Engineer: The target is the archaeal transcription factor Pcc1: MITCTLEISENVGELYKVFLSEKLQSDRASCRMTKGRTLKFEIEAKDPVSMRAFTNSILRIIETHEKISRVK

The starting nanobody, numbered sequentially along its chain, is: EVQLVESGGGLVQAGESLRLSCAASGSVLFGSEMGWYRQPPGKQREGVAAIRGIGNTEYAESVKGRFAISKANAKNTVYLQMNSLRPEDTAVYYCKVSFRGEDYWGQGTQVTVSS

Folding the sequences together gives this model.
């Protein structure tokens, strides 16, 4: 079992709402998302491939939100 | 940390339906195993239904075809739809979540089915 913690310190409230509407699901990984001063993702995954896939899904969602926020 | 609150229990007659809700707060859970357990009067707590991953479900044999578990991620809530209720379904129903080897339990909601 592999664990990872991601913390995001910008746009916390906005990203929290984005992730509430996303289908962030996996048969090989699970996550607990906590909103506070940062947006914290506590992830567990069966193996490195599953961890990379799950974290990439999180990062891709953040990247998409940043691109949308810059477009008028 | 996750806090769980069950609701939707009550007194119903045999053959009727109830829908239980389990609202999670403190944290939002993705892919975690969530489930319903029940404790009948004078008996040990037993598993009823579980949902995990992308929506994989499991049911106790005694409730298959009558009960359905589902999850609404946007509401951070797990549901148990209970149809065709029988007097033997009378129990306190508990929600459980498992994450990183830890179990979180709700306080329970009473379901009473009269004949």
């Amino acid at each position: 079992m592999i664990t990872c913690t991601l913390e995001i310190s910008e746009n916390v409230g906005e990203l929290y709402k984005v992730f509430l509407s996303e289908k962030l699901q996996s048969d090989r990984a699970s996550c607990r998302m906590t909103k506070g001063r940062t947006l914290k993702f506590e992830i567990e995954a069966k193996d490195p491939v599953s961890m990379r896939a799950f974290t990439n899904s999180i990062l891709r969602i953040i990247e998409t939100h940043e691109k949308i926020s810059r477009v008028k | 940390e996750v806090q769980l609150v069950e609701s939707g229990g009550g007194l119903v007659q045999a053959g009727e339906s109830l829908r239980l809700s389990c609202a999670a707060s403190g944290s939002v859970l993705f892919g975690s195993e969530m489930g319903w357990y029940r404790q009948p009067p004078g008996k040990q707590r037993e598993g009823v239904a579980a949902i995990r991953g992308i929506g994989n479900t499991e049911y106790a044999e005694s409730v298959k075809g009558r009960f359905a578990i589902s999850k609404a991620n946007a509401k951070n809530t797990v549901y148990l739809q209970m149809n065709s209720l029988r007097p033997e379904d009378t129990a306190v129903y508990y929600c459980k979540v498992s994450f990183r080897g830890e179990d979180y339990w709700g306080q329970g909601t009473q379901v009473t089915v009269s004949s």

Where is the site?

Analyst: It spans the target's strand residues A29 to T34 and E42 to E44, a loop from E22 to D27, and nearby helical residues. All structures and effects on binding here are computed, not measured.

Engineer: What about swapping F to M at position 99 and R to L at 100, in CDR3?

Analyst: That is predicted to diminish binding. M99 loses the ring's contact with target E42 and E44, while uncharged L100 gives up the salt bridge to target E42 and hydrogen bonds to the target's backbone. Either swap could be responsible.

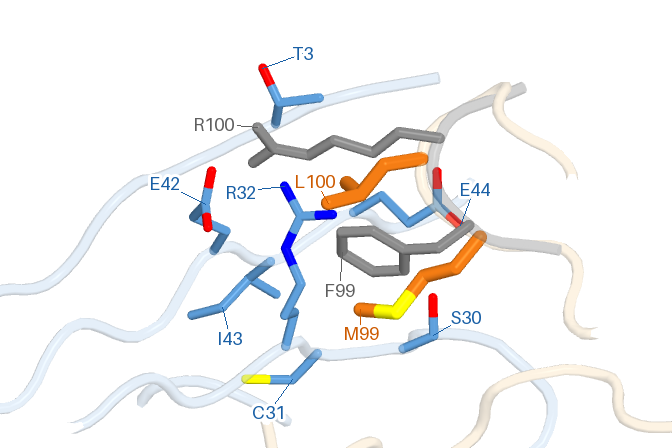
F to M at 99 and R to L at 100 near target R32, E42 and E44, with old side chains gray, new ones orange and target residues blue. Throughout, dashed lines are the polar contacts of just the one model drawn; only those that persist from model to model count as bonds in the text.

Engineer: And S to M at 27 with V to S at 28, in CDR1?

Analyst: The pair is predicted to be strongly deleterious, and no reliable pose emerges. It removes the hydroxyl bonded to target T34 and a hydrophobic side chain nestled against target Y16, L20 and M33.

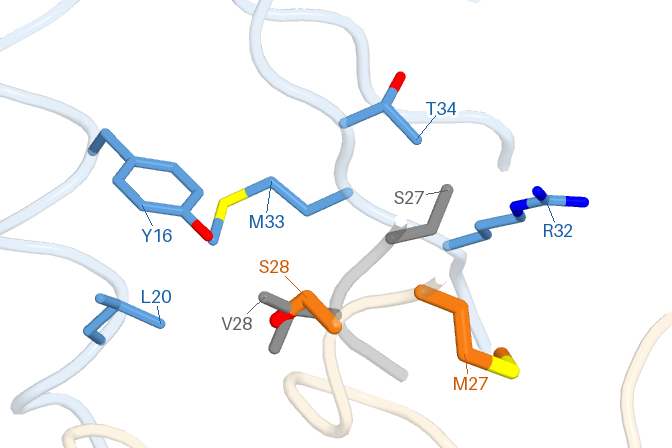
S to M at 27 and V to S at 28 beside target Y16, L20, M33 and T34.

Engineer: Suppose G goes to N at 31, E to P at 33, and R to L at 100?

Analyst: This candidate is predicted to boost binding and becomes the current lead. Where glycine only grazed the target, N31 hydrogen-bonds to the backbone of target L24, S26 and A29. Its amide plausibly supplies the gain, since P33 makes no lasting contact and L100 again forfeits the salt bridge, but no swap is isolated.

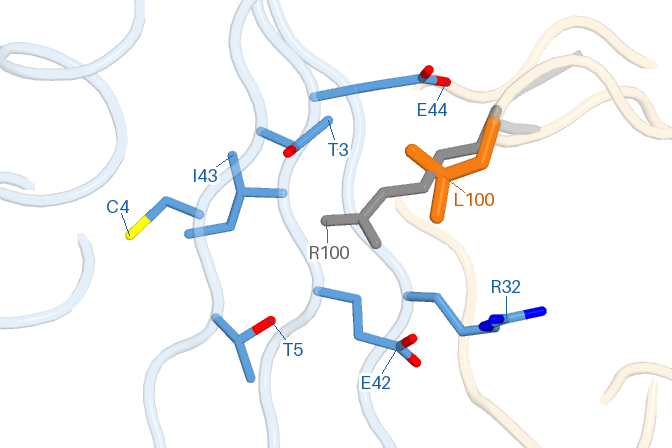
R to L at 100 near target E42, I43 and E44.

Engineer: On that lead, L to F at 29 with F to M at 99?

Analyst: These are predicted to diminish binding sharply, leaving the pose uncertain. Both original side chains lie against target R32, so changing them together may unsettle that surface.

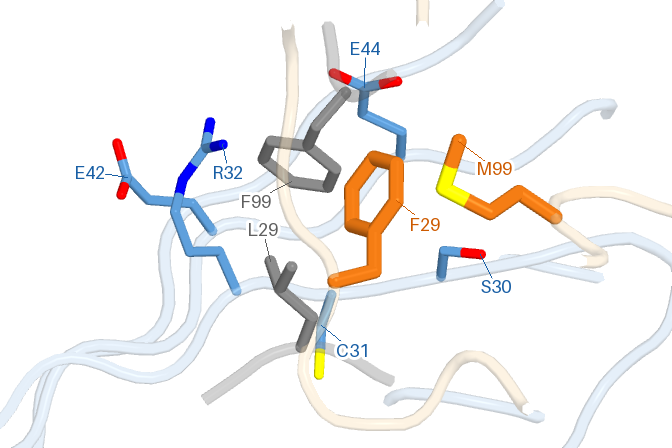
L to F at 29 and F to M at 99 around target R32.

Engineer: What if L to F at 29 comes with G to N at 55, in CDR2?

Analyst: That is predicted to be beneficial, and both swaps enter the current lead. F29 rests against target R32 as leucine did, and N55 has no stable contact, so the contacts leave the gain unexplained. It does point suspicion at M99 in the previous candidate.

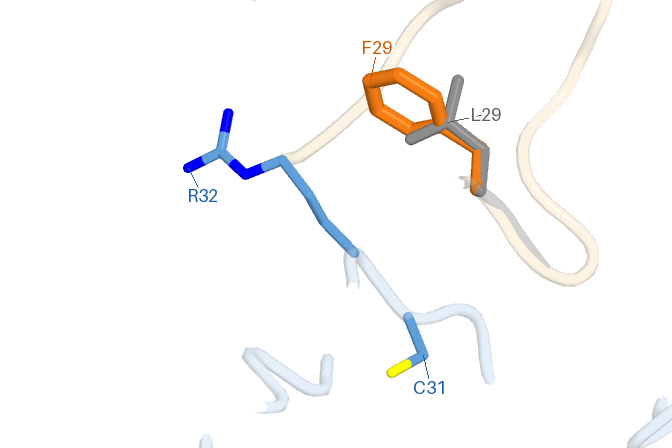
L to F at 29 beside target C31 and R32.

Engineer: How about S to A at 27, F to V at 29, and N to S at 31?

Analyst: Together they are predicted to be highly deleterious. Each side chain shrinks: A27 cannot hydrogen-bond to target T34, V29 no longer lies against target R32, and the serine at 31 retains only the bond to target S26.

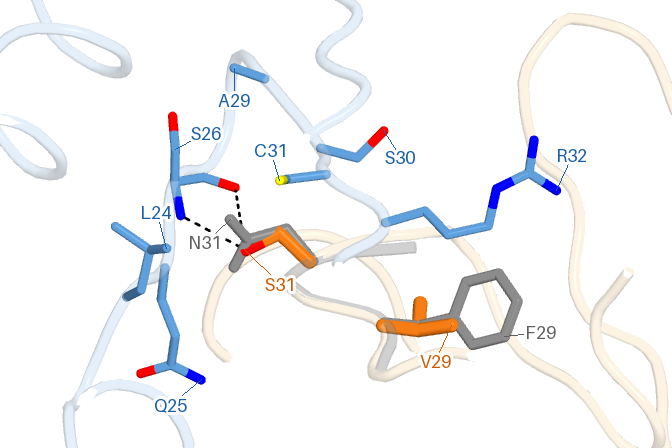
F to V at 29 and N to S at 31 near target L24, S26, A29 and R32.

Engineer: F to Y at 30, with G to M at 53?

Analyst: This is predicted to diminish binding. Y30 preserves the ring's contacts and adds a hydrogen bond to target F19's backbone. M53 meets target D27, but the binder's I54 loses its hold on target S26 and D27, perhaps crowded by its larger neighbor.

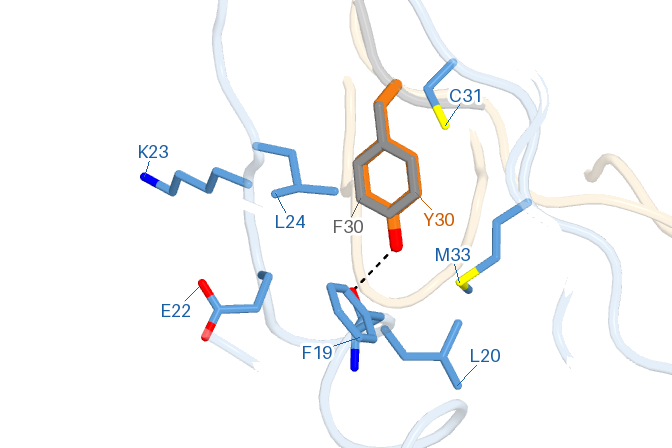
F to Y at 30 among target F19, K23, L24 and M33.

Engineer: And V to L at 28 with S to T at 32?

Analyst: Modest as they look, they are predicted to diminish binding greatly. L28 trades target Y16 for L20, while T32, like serine, only brushes the target. The binder's I54 also loses contacts with the target loop, suggesting that extra bulk shifts the fit.

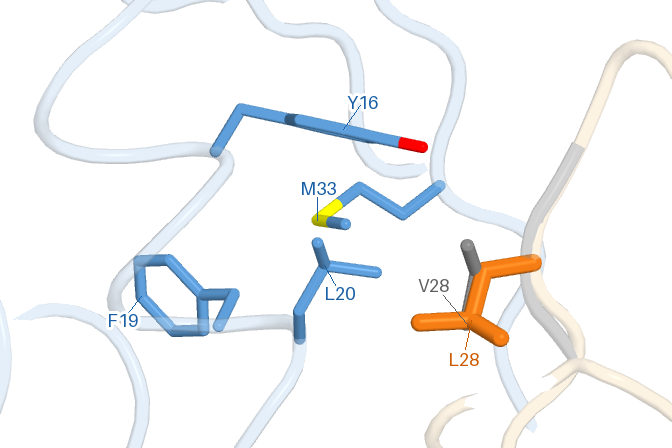
V to L at 28 near target Y16, L20 and M33.

Engineer: What happens with F to L at 30 and F to R at 99?

Analyst: The candidate is predicted to be strongly deleterious. L30 touches target F41 but lets go of target K23 and L24, and the binder's N31 loses part of its grip. R99 forms hydrogen bonds, yet puts a positive charge beside target R32, where repulsion is likely.

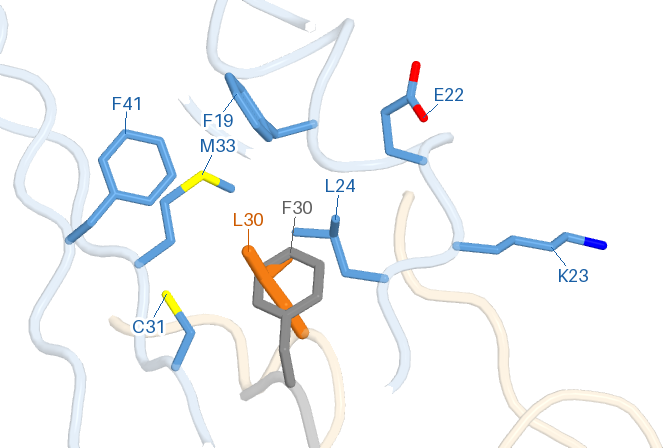
F to L at 30 among target K23, L24, M33 and F41.

Engineer: G to F at 26 and L to F at 100?

Analyst: Those rings are predicted to diminish binding substantially. F26 merely skims the target, while F100 adds contact with target T3 and I43. The contacts don't account for the drop, though losing glycine's flexibility could matter.

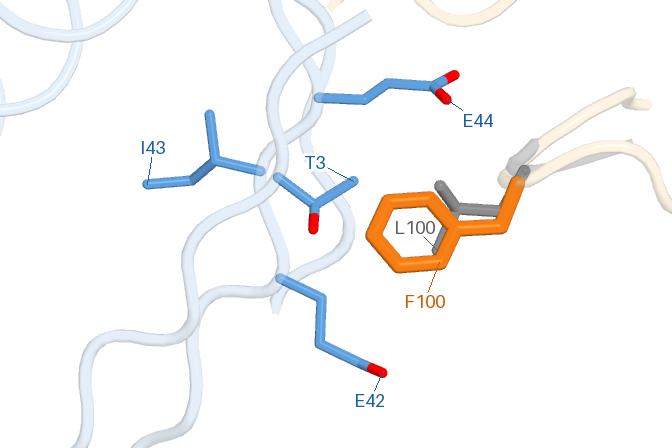
L to F at 100 near target T3, I43 and E44.

Engineer: Consider V to A at 28, I to M at 54, and F to R at 99.

Analyst: That set is predicted to be severely deleterious, with no dependable placement. Alanine offers less surface to target Y16 and M33, methionine replaces the branched side chain along target Q25 to D27, and arginine may again repel target R32.

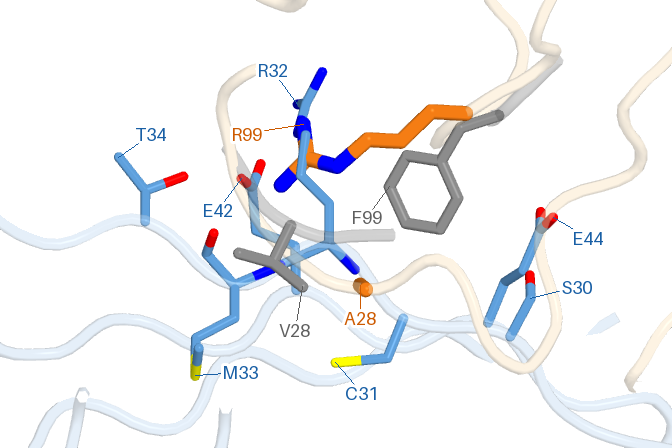
V to A at 28 and F to R at 99, overlaid on the earlier pose near target R32, M33 and E42.

Engineer: F to P at 30 with L to G at 100?

Analyst: They are predicted to diminish binding steeply, and the pose is unresolved. Proline lacks both the aromatic ring and a backbone NH, which could break the pairing with target C31. Glycine leaves no side chain against target E44.

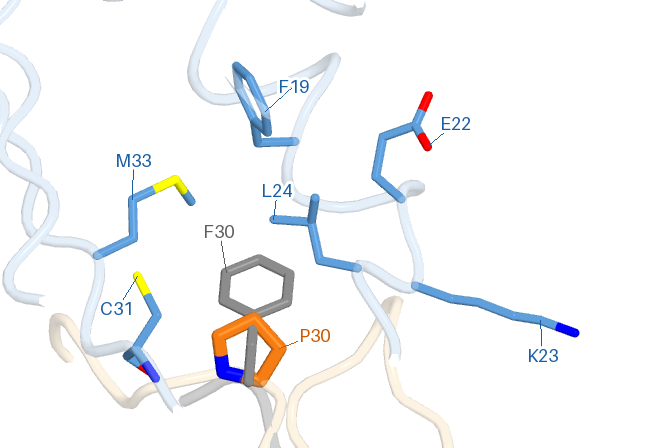
F to P at 30, overlaid on the earlier pose near target L24, C31 and M33.

Engineer: What about F to N at 29 and F to V at 30?

Analyst: This too is predicted to be highly deleterious, without a trustworthy pose. Smaller side chains probably cannot replace one ring against target R32 and the other among target K23, L24 and M33.

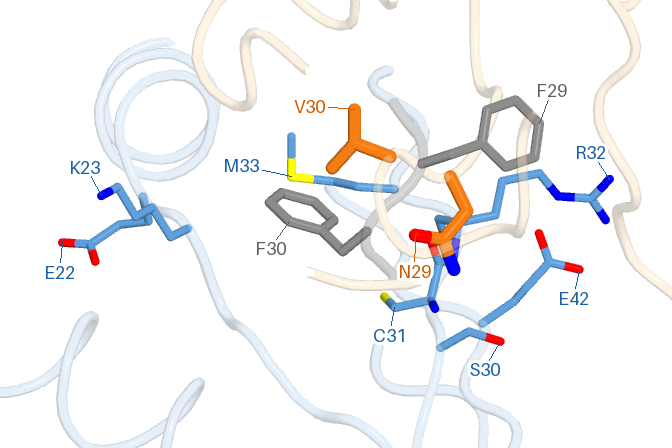
F to N at 29 and F to V at 30, overlaid on the earlier pose near target K23, R32 and M33.

Engineer: N to L at 31, S to T at 98, and L to N at 100?

Analyst: The trio is predicted to diminish binding markedly. L31 still touches the target loop, but cannot make asparagine's hydrogen bonds, a likely cost. T98 has no persistent contact, and N100 exchanges packing against target E44 for a backbone bond. The binder's F30 and I54 also shed contacts.

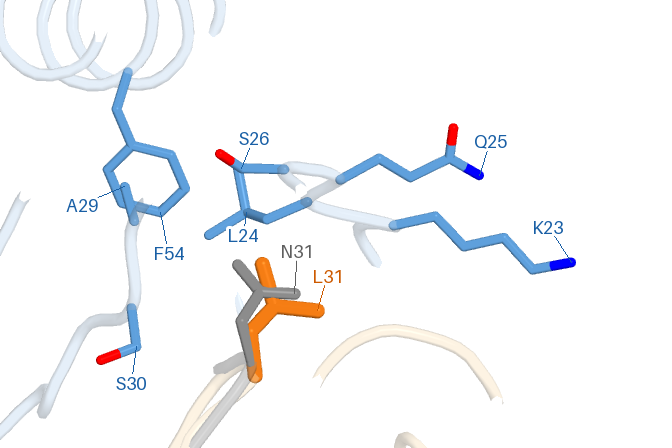
N to L at 31 near target L24, S26 and A29.

Engineer: And L to V at 100 with Y to F at 104?

Analyst: These are predicted to boost binding, giving a new current lead. V100 both touches target E44 and bonds to it through the backbone, perhaps helped by valine's preference for extended conformations. The gain comes despite F104 losing the hydrogen bond to target R32 and the binder's F99 leaving target E44.

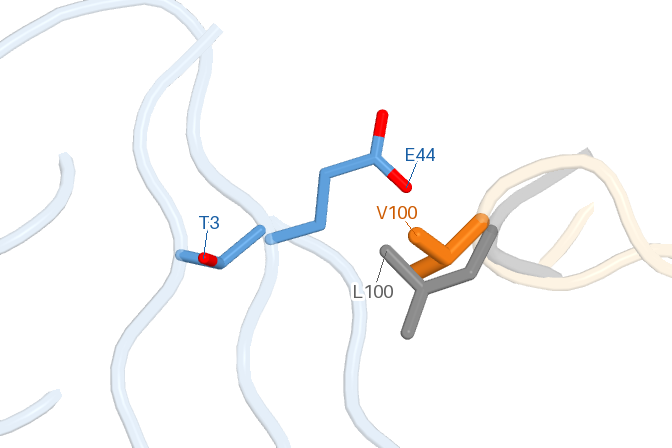
L to V at 100 near target T3 and E44.

Engineer: V to M at 28, S to F at 32, and F to A at 104?

Analyst: That combination is predicted to be strongly deleterious, and its placement is unclear. The larger residues may crowd the target's strand around C31 and M33, while A104 removes a ring that only grazed target R32.

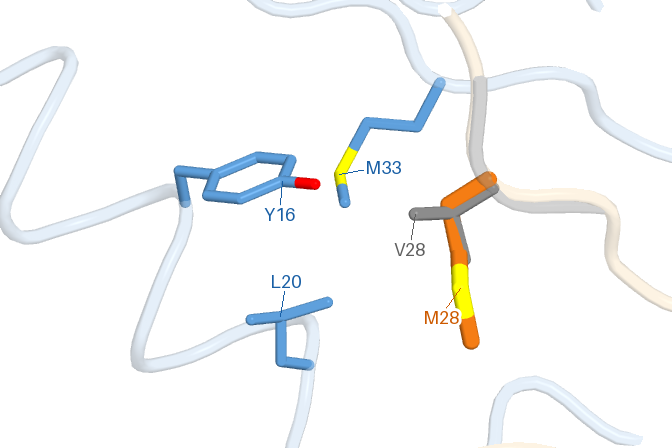
V to M at 28 near target Y16, L20 and M33.

Engineer: Which design comes out best overall?

Analyst: The current lead, carrying F29, N31, P33, N55, V100 and F104, has a confidently modelled interface and is predicted to bind far better than the start: EVQLVESGGGLVQAGESLRLSCAASGSVFFNSPMGWYRQPPGKQREGVAAIRGINNTEYAESVKGRFAISKANAKNTVYLQMNSLRPEDTAVYYCKVSFVGEDFWGQGTQVTVSS

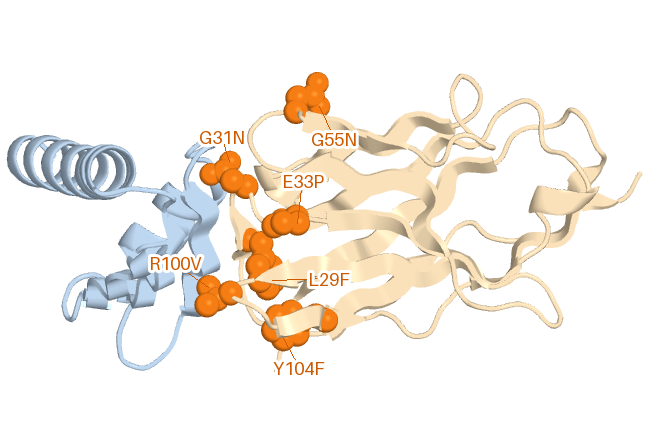
The final complex, with the target pale blue, the binder pale orange and side chains that differ from the start as orange spheres.

Engineer: So what does this target want from a binder?

Analyst: The predictions favor a CDR1 whose backbone pairs with target M33 and C31 through positions 28 and 30. They favor a small hydroxyl at binder position 27, compact valine at 28, phenylalanines at 29 and 30, and an amide at 31 to bond with the target's backbone. In CDR2, I54 and N56 hold the loop around target D27. In CDR3, they favor a ring at 99 against target R32 and a small branched side chain at 100, with no salt bridge required.

They disfavor shrinking the rings, putting positive charge beside target R32, removing the amide at 31, and adding bulk at 26, 28, 32 or 53. Because every candidate combines swaps, these preferences remain inferences.